Engineer: What kind of surface does this nanobody cover on chorismate dehydratase?

The target sequence is: MYYGIEQGAIPAACRIIDGTPAELNGMLRTGDLDLSVISAIEYARHSDRYLILPDLAIGSDGPAESVLFLSRVKPSDLNGRSVHLSRDSLTSVFLVKLLLAKAFGVRPRFLPAEAATIDSLPEDVAGVLLIGDPALRARGRLPFTLDLGQGWKELTGLPFVFGVWAVRRDVYHDHREETHRLHRALLDSKRYSLAKLDEICKAVSERVGLDRDACAIYLKERLSFDLTPRHIEGLNLFFTLLEAEGELPSTPPLEFIDVV

The starting nanobody is: QVQLVESGGGLVQAGGSLRLSCAASGLTFGIAMAGWFRQAPGKEREFVAAIFGDGSTDYADSVKGRFTISRDNSKNTQYLQMNSLKPEDTAVYYCAAVEVDLDTLKLGPRYWGQGTQVTVSS

Predicted complex (target, then binder):
């Protein structure tokens, strides 16, 4: 889901580490990383530890395509039913809860599952949240599908931010100039990564069997690497709605490193 | 065909109140969101207030405590009560709504009204 790109043309040498959102969240929190992309919910839960790098995000404006809730039953029949989730705590788990509650007025029981797949979904479980390659492979295999990015866009009119780039506050305060150099290098790498879209799509298409041209359109048109004022507004609203639902104790402020 | 028709705008003195109404027609399913946005001259359209399908509400910080959104499902109408109006509240106010399809697990699209002018004189 999250991709790091190492390239030697960028002025600052840095080590970019690939991993799942849960792995990167944990490594940044424990100090195994100094700077990383983290899930929006990791920022919300630990905002006292982090500062956000401006102009960098992972999000969608409309359909996310790879973040799907699939259901055996229509939404009105979800109350009193169970749905399966990845056992890792991800931003998409909180988003599906919000969308089901606020848009559809339903609150099923959300259960972690070791292997959340269509093939392993028990008959008595009404639905499943799938992320990444499993979601792409599962499309159309249950009667009802909610794309979480599209659902958010329709409900709010705003883009959705799944992840932000963050640095620990202690690292920033002790290594301010180095952090600014890394931020500049990440912004330069963002432009470079978009230019290398064909290589990224080749890796993705080989895992999920998508056509390379369709993959390039998907990445360019669906995923967003920007953190614009509209993305910030969407992120703030997400946190506000989570607080209202009791999923956060408070709405944290969005705090950034200094702009150079 | 979905239509959203705003009413209740006008000229009001600072400190005064207005109540905006938005009547909806052509919606055949429940509403996942009903809301108000505004656009002042030379500015982008901004969020004001929303009431969601589960009845919860949300407000922009600039209007919290002064504005109240409500909905009367029997009249298919939403309302924005605006109290303690300030000159900076001057804008065109737009009604918005989002449909939900309870049979298919889909929501959207978002609909907009034509807008109603609110002018707050000092």
């Amino acid at each position: 889901m999250y991709y790091g790109i190492e390239q030697g043309a960028i002025p600052a040498a840095c080590r970019i580490i690939d991993g799942t959102p849960a792995e990167l969240n944990g490594m940044l929190r424990t100090g195994d990383l100094d700077l990383s992309v983290i899930s929006a919910i990791e920022y919300a839960r630990h905002s006292d530890r982090y500062l956000i790098l401006p102009d960098l995000a992972i999000g969608s404006d409309g359909p996310a395509e790879s973040v799907l809730f699939l259901s055996r039953v229509k939404p009105s029949d979800l109350n009193g039913r169970s749905v399966h989730l990845s056992r890792d705590s991800l931003t998409s788990v909180f988003l599906v809860k919000l969308l089901l509650a606020k848009a559809f007025g339903v609150r099923p029981r959300f259960l972690p599952a070791e292997a959340a797949t269509i093939d392993s979904l028990p008959e008595d479980v009404a639905g499943v949240l799938l992320i990444g390659d499993p979601a792409l492979r599962a499309r159309g295999r249950l009667p009802f599908t909610l794309d979480l990015g599209q659902g958010w866009k329709e409900l709010t009119g705003l883009p959705f931010v799944f992840g932000v780039w963050a640095v620990r506050r202690d690292v920033y305060h002790d290594h301010r100039e180095e952090t600014h150099r890394l931020h500049r290098a990440l912004l330069d790498s963002k432009r470079y990564s978009l230019a290398k879209l064909d290589e990224i799509c080749k890796a993705v298409s080989e895992r999920v069997g998508l056509d390379r041209d369709a993959c390039a359109i998907y990445l360019k048109e669906r995923l967003s690497f920007d953190l614009t004022p509209r993305h910030i507004e969407g992120l703030n609203l997400f946190f506000t709605l989570l607080e209202a639902e009791g999923e956060l104790p408070s709405t944290p402020p969005l705090e950034f490193i200094d702009v150079v | 065909q979905v239509q959203l028709v705003e009413s209740g705008g006008g000229l009001v003195q600072a400190g005064g109140s207005l109540r905006l109404s938005c009547a909806a027609s052509g919606l055949t399913f429940g509403i996942a969101m009903a809301g108000w946005f505004r656009q002042a001259p030379g500015k982008e359209r901004e969020f004001v207030a929303a009431i969601f399908g589960d009845g919860s509400t949300d407000y922009a910080d600039s209007v919290k405590g002064r504005f109240t959104i409500s909905r009367d499902n029997s009249k298919n109408t939403q309302y924005l009560q605006m109290n303690s109006l300030k000159p900076e509240d001057t804008a065109v106010y737009y009604c918005a709504a989002v449909e939900v399809d309870l049979d298919t697990l889909k929501l959207g699209p978002r609909y907009w009204g034509q807008g109603t002018q609110v002018t707050v004189s000092s």

Analyst: A largely hydrophobic patch of helices and strands with charged edges. The binder's CDR2 loop sits around target K102, while its CDR3 loop covers target F104 and reaches F69, F144 and E154. All structures and binding effects here are computed predictions, not measurements.

Engineer: Each round is compared with the incumbent, the best design so far. Does the replacement G53→A gain affinity?

Analyst: No, predicted affinity falls sharply. In CDR2, G53 makes a backbone hydrogen bond with the backbone of target K102, and the variant has no reliable pose. Alanine could make the same bond, so the contacts don't explain the loss.

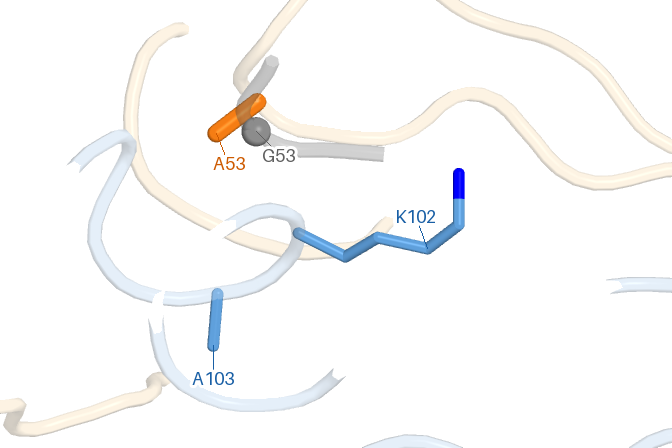
G53→A overlaid on the incumbent's pose near target K102 and A103, with the old residue gray, the new one orange and the target blue. These views use one predicted model apiece and draw its polar contacts as dashes; a bond that most other predictions lack is treated as absent in the text.

Engineer: For D101→N, which way does binding move, if at all?

Analyst: Steeply downward, in the prediction. D101 in CDR3 only grazes target P75 and F104, yet the variant cannot be placed with confidence. Its charge may help organize the loop, though that is an inference.

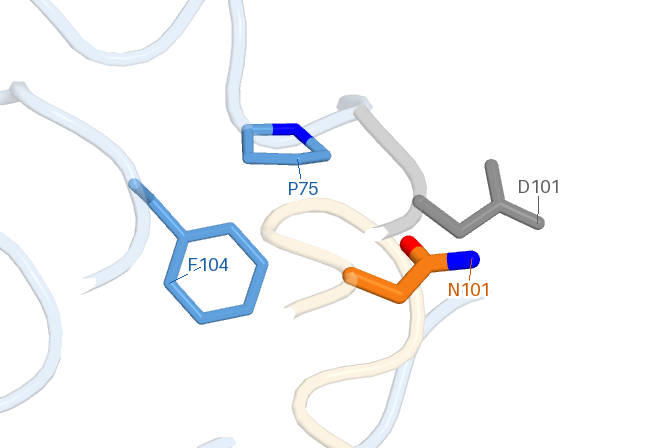
D101→N overlaid on the incumbent's pose beside target P75 and F104.

Engineer: Assume D101→N/D103→P goes in. Is binding predicted to drop?

Analyst: Yes, heavily. D103 in CDR3 forms a salt bridge with target K74, which proline cannot do, and no dependable pose emerges. Since D101→N already fares badly alone, proline's share is unknown.

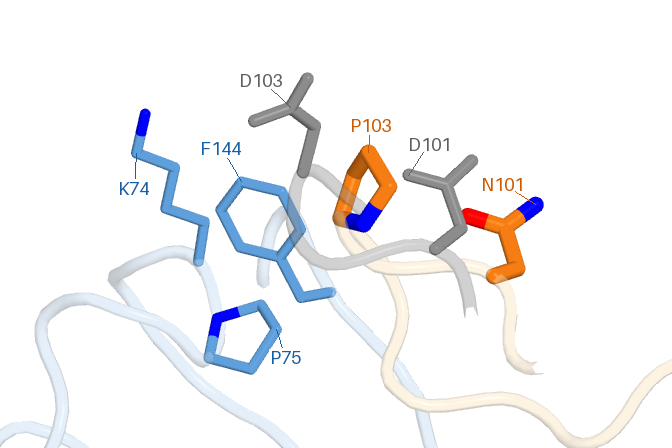
D101→N/D103→P overlaid on the incumbent's pose near target K74, P75 and F144.

Engineer: Does D103→N/L107→Y damage the interface?

Analyst: Yes, modelled binding suffers greatly. L107 in CDR3 lies against target F104, G151, E154 and L155. Tyrosine may crowd that spot, while asparagine gives up the charge facing target K74. The variant's placement is uncertain, and neither replacement can be singled out.

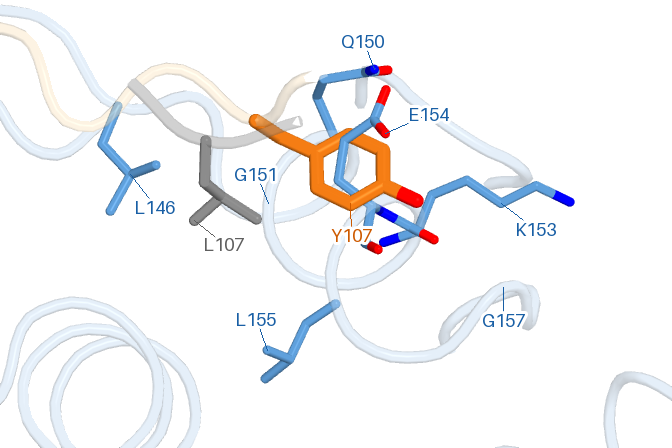
L107→Y overlaid on the incumbent's pose near target G151, E154 and L155.

Engineer: How does binding shift, if at all, with L105→F?

Analyst: It is predicted to shift upward, and this variant becomes the incumbent. L105 in CDR3 nestles among target F69, P75, F104, F144 and L146. Phenylalanine keeps those neighbours and also reaches target S71, K74, L78 and L100, although binder L107 loses contact with target F104. The larger, flat ring probably fills this aromatic-lined pocket more completely.

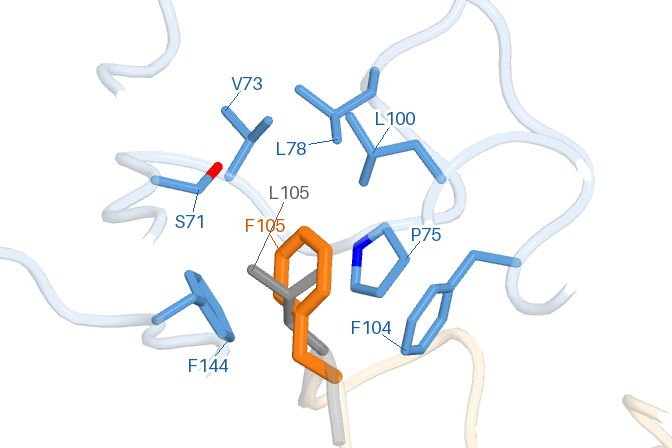
L105→F among target S71, P75, L78, L100, F104 and F144.

Engineer: Is V98→M/L102→V better, worse or a tie?

Analyst: Much worse, as computed. In the incumbent's CDR3, V98 just brushes target E154 and L155, while L102 rests on target F104 and shares a backbone hydrogen bond with target S76. The variant has no trustworthy pose, and this round cannot separate the replacements.

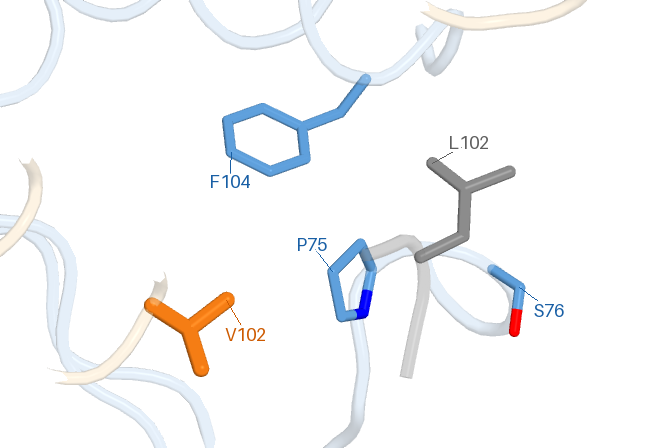
L102→V overlaid on the incumbent's pose beside target P75, S76 and F104.

Engineer: Is F52→Y a gain in affinity?

Analyst: No, predicted affinity is about unchanged, so F52 stays. Either ring at this CDR2 position presses against target K102, L155 and L241. The added hydroxyl seems to be accommodated without contributing anything.

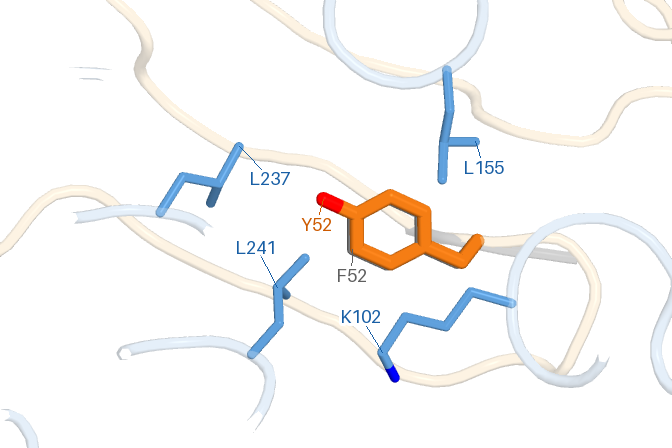
F52→Y beside target K102, L155, L237 and L241.

Engineer: And the direction of any change with F52→Q?

Analyst: Far downward for predicted binding. Glutamine is flexible and polar, probably a poor substitute for a ring lying against the target's leucines and the hydrocarbon stem of its K102. No convincing pose remains.

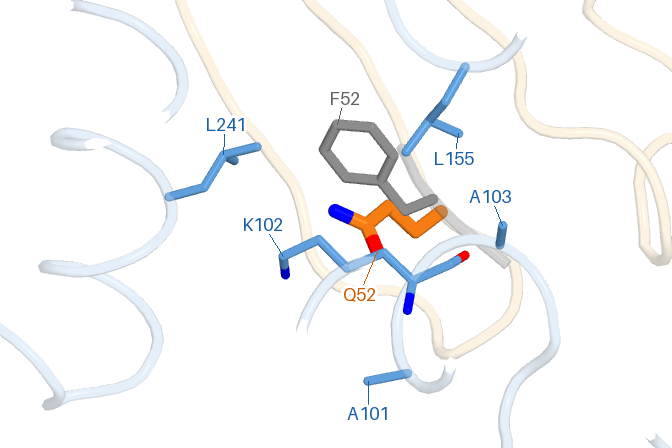
F52→Q overlaid on the incumbent's pose near target K102, L155 and L241.

Engineer: Suppose V100→F is introduced. Should binding drop?

Analyst: Yes, a large drop is predicted. V100 in CDR3 sits against target F104, and the variant has no reliable placement. A ring may simply be too big for the space valine occupies.

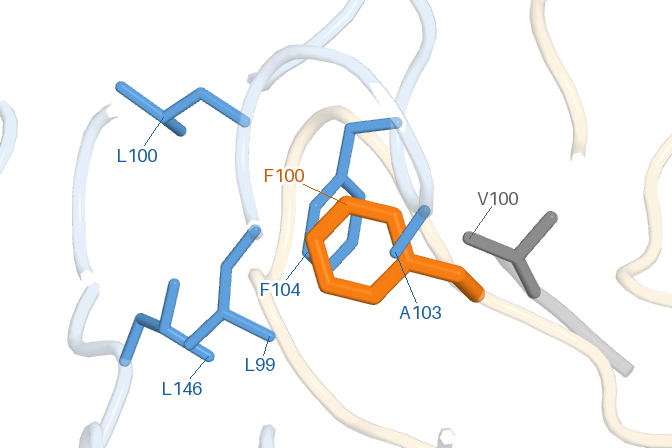
V100→F overlaid on the incumbent's pose near target L100, A103 and F104.

Engineer: Can you tell me whether L102→V alone harms the interface?

Analyst: Yes, binding is expected to suffer badly. Valine loses leucine's backbone bond to target S76 and its packing against F104, and merely skims target K74 and P75. Binder L107 regains target F104, but that does not compensate. Valine's branching next to the backbone may disturb this stretch of the loop.

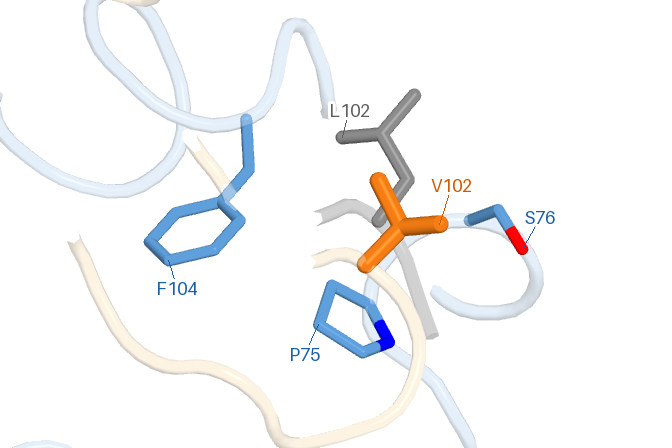
L102→V beside target P75, S76 and F104.

Engineer: Does binding shift with G108→V?

Analyst: It shifts strongly downward in the model. G108 in CDR3 has only a glancing contact with target E154, and the variant's pose is unresolved. The loop may need glycine's backbone freedom or its small size.

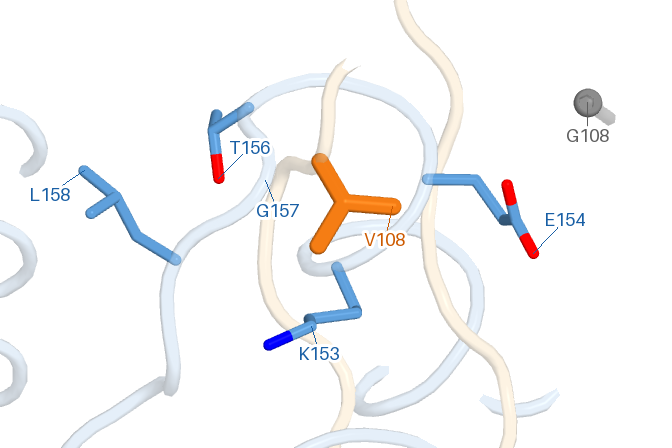
G108→V overlaid on the incumbent's pose near target K153, E154 and G157.

Engineer: How would you tag F105→M: better, worse or tie?

Analyst: Worse, by a wide predicted margin. F105 occupies the pocket around target F69, F104 and F144, whereas the methionine variant finds no dependable pose. Methionine is hydrophobic too, which suggests that shape and rigidity matter here.

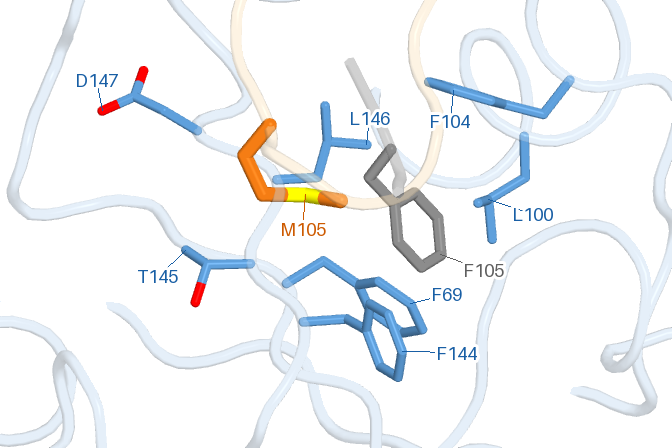
F105→M overlaid on the incumbent's pose among target F69, F104, F144 and L146.

Engineer: Does F52→V/D58→E raise affinity?

Analyst: No, it greatly reduces predicted affinity. In CDR2, F52 and D58 both touch target L241, and neither new residue holds a steady contact. The binder shifts, separating its D54 from target A101 and its D103 from target K74. Losing the ring is a plausible cause, but the replacements are not isolated.

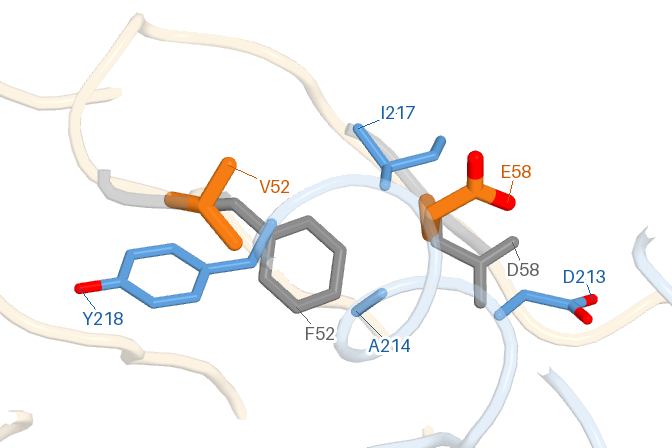
F52→V/D58→E with the incumbent overlaid on the new pose, near target D213, A214, I217 and Y218.

Engineer: For G53→A/D58→N, what is the direction of any change?

Analyst: Upward: predicted binding improves, and both replacements join F105 in the incumbent. A53 keeps the backbone bond to target K102 and adds packing against target A103. N58 touches target L241 as aspartate does, and binder D54 gains a salt bridge to target K102. G53→A alone fares badly in the starting design, so its effect apparently depends on N58, F105 or both. Removing a charge beside a leucine may help, but D58→N is never seen alone.

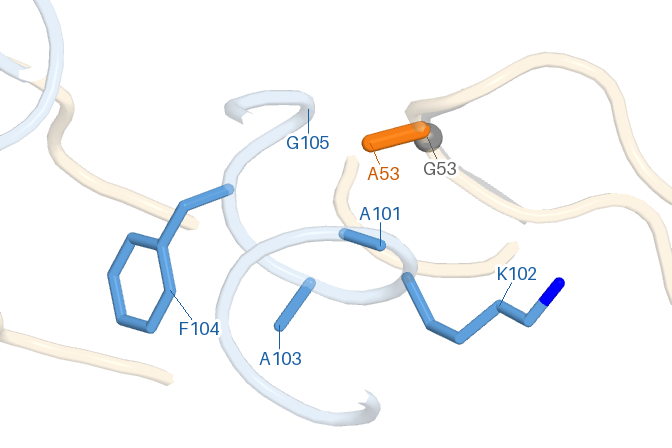
G53→A beside target A101, K102, A103 and F104.

Engineer: With L107→I in place, is binding predicted to fall?

Analyst: No, it is predicted to stay roughly level, and L107 is kept. Leucine now contacts target A103, G151 and E154, and isoleucine adds target F104 and L155. These similar side chains seem to serve equally well despite the extra contacts.

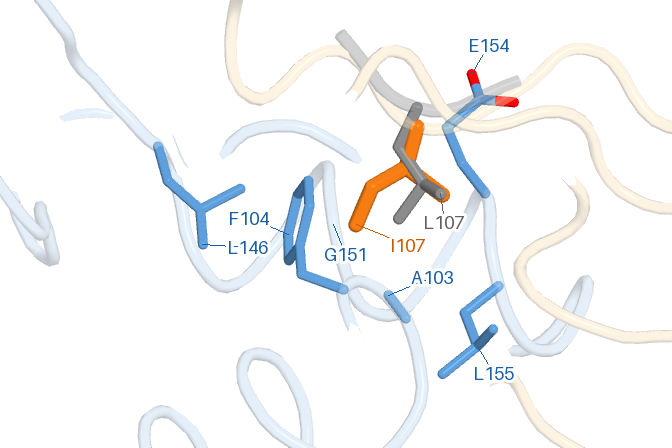
L107→I among target A103, F104, G151, E154 and L155.

Engineer: Would L102→G damage the interface?

Analyst: No, modelled binding about holds, and the incumbent stands. Glycine gives up the hydrogen bonds to target S76 and the packing on target F104, leaving faint contact with target K74, P75 and S76. Those interactions therefore look dispensable here. The earlier loss with valine may reflect its branching, or the different incumbent.

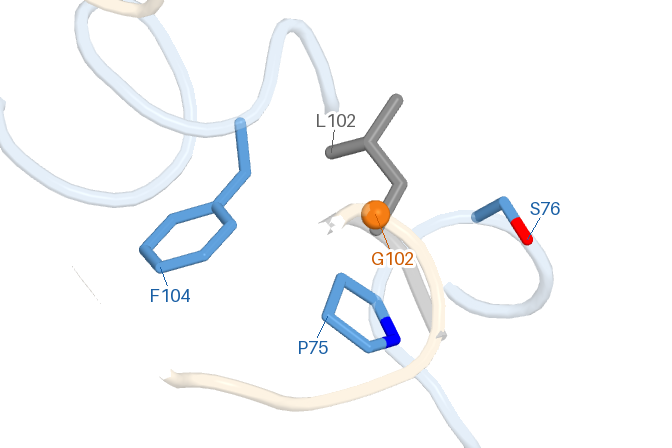
L102→G beside target P75, S76 and F104.

Engineer: What shift, if any, comes with N58→L/L102→Y?

Analyst: Essentially none is predicted, so neither is carried forward. L58 only brushes target L237, T240 and L241, where asparagine rests against L241. Y102 retains the backbone-to-backbone bond with target S76 and contact with target F104. Both positions look tolerant, though opposing effects could cancel.

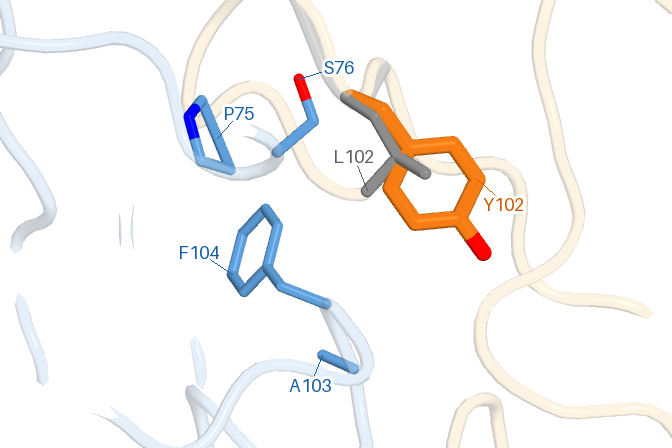
L102→Y beside target P75, S76, A103 and F104.

Engineer: Which design comes out best overall?

Analyst: The one carrying G53→A/D58→N/L105→F. It is predicted to bind far better than the start, with a confidently modelled interface.

Its sequence is: QVQLVESGGGLVQAGGSLRLSCAASGLTFGIAMAGWFRQAPGKEREFVAAIFADGSTNYADSVKGRFTISRDNSKNTQYLQMNSLKPEDTAVYYCAAVEVDLDTFKLGPRYWGQGTQVTVSS

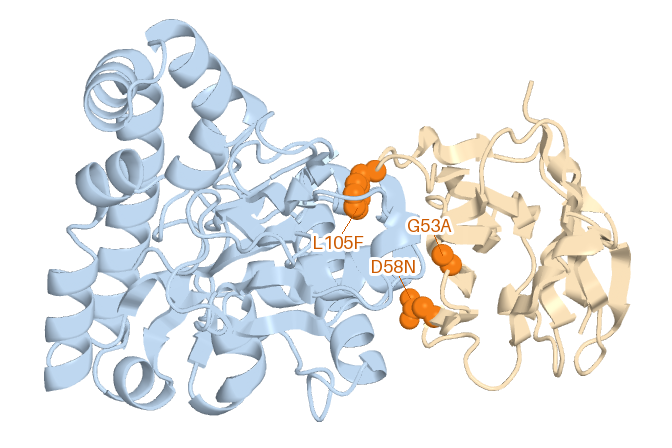
The final complex, with the target pale blue, the binder pale orange and the side chains that differ from the start as orange spheres.

Engineer: So what does this target want from a binder?

Analyst: The predictions favor hydrophobic side chains matched in shape to each site. In CDR3, that means phenylalanine at 105 for the pocket around target F69 and F144, compact valine at 100 against target F104, and leucine or isoleucine at 107. In CDR2, they favor phenylalanine or tyrosine at 52, and alanine at 53 together with asparagine at 58.

Polar contacts frame that core: binder D54 pairs with target K102 and R107, binder D103 with target K74, and binder R110 bonds to the backbone of target L155 and T156, though no round isolates their value. On the binder, the predictions argue against losing the ring at 52, adding one at 100, methionine at 105, asparagine at 101, and valine at 102 or 108. Even residues that hardly meet the target, such as binder D101 and G108, appear worth keeping.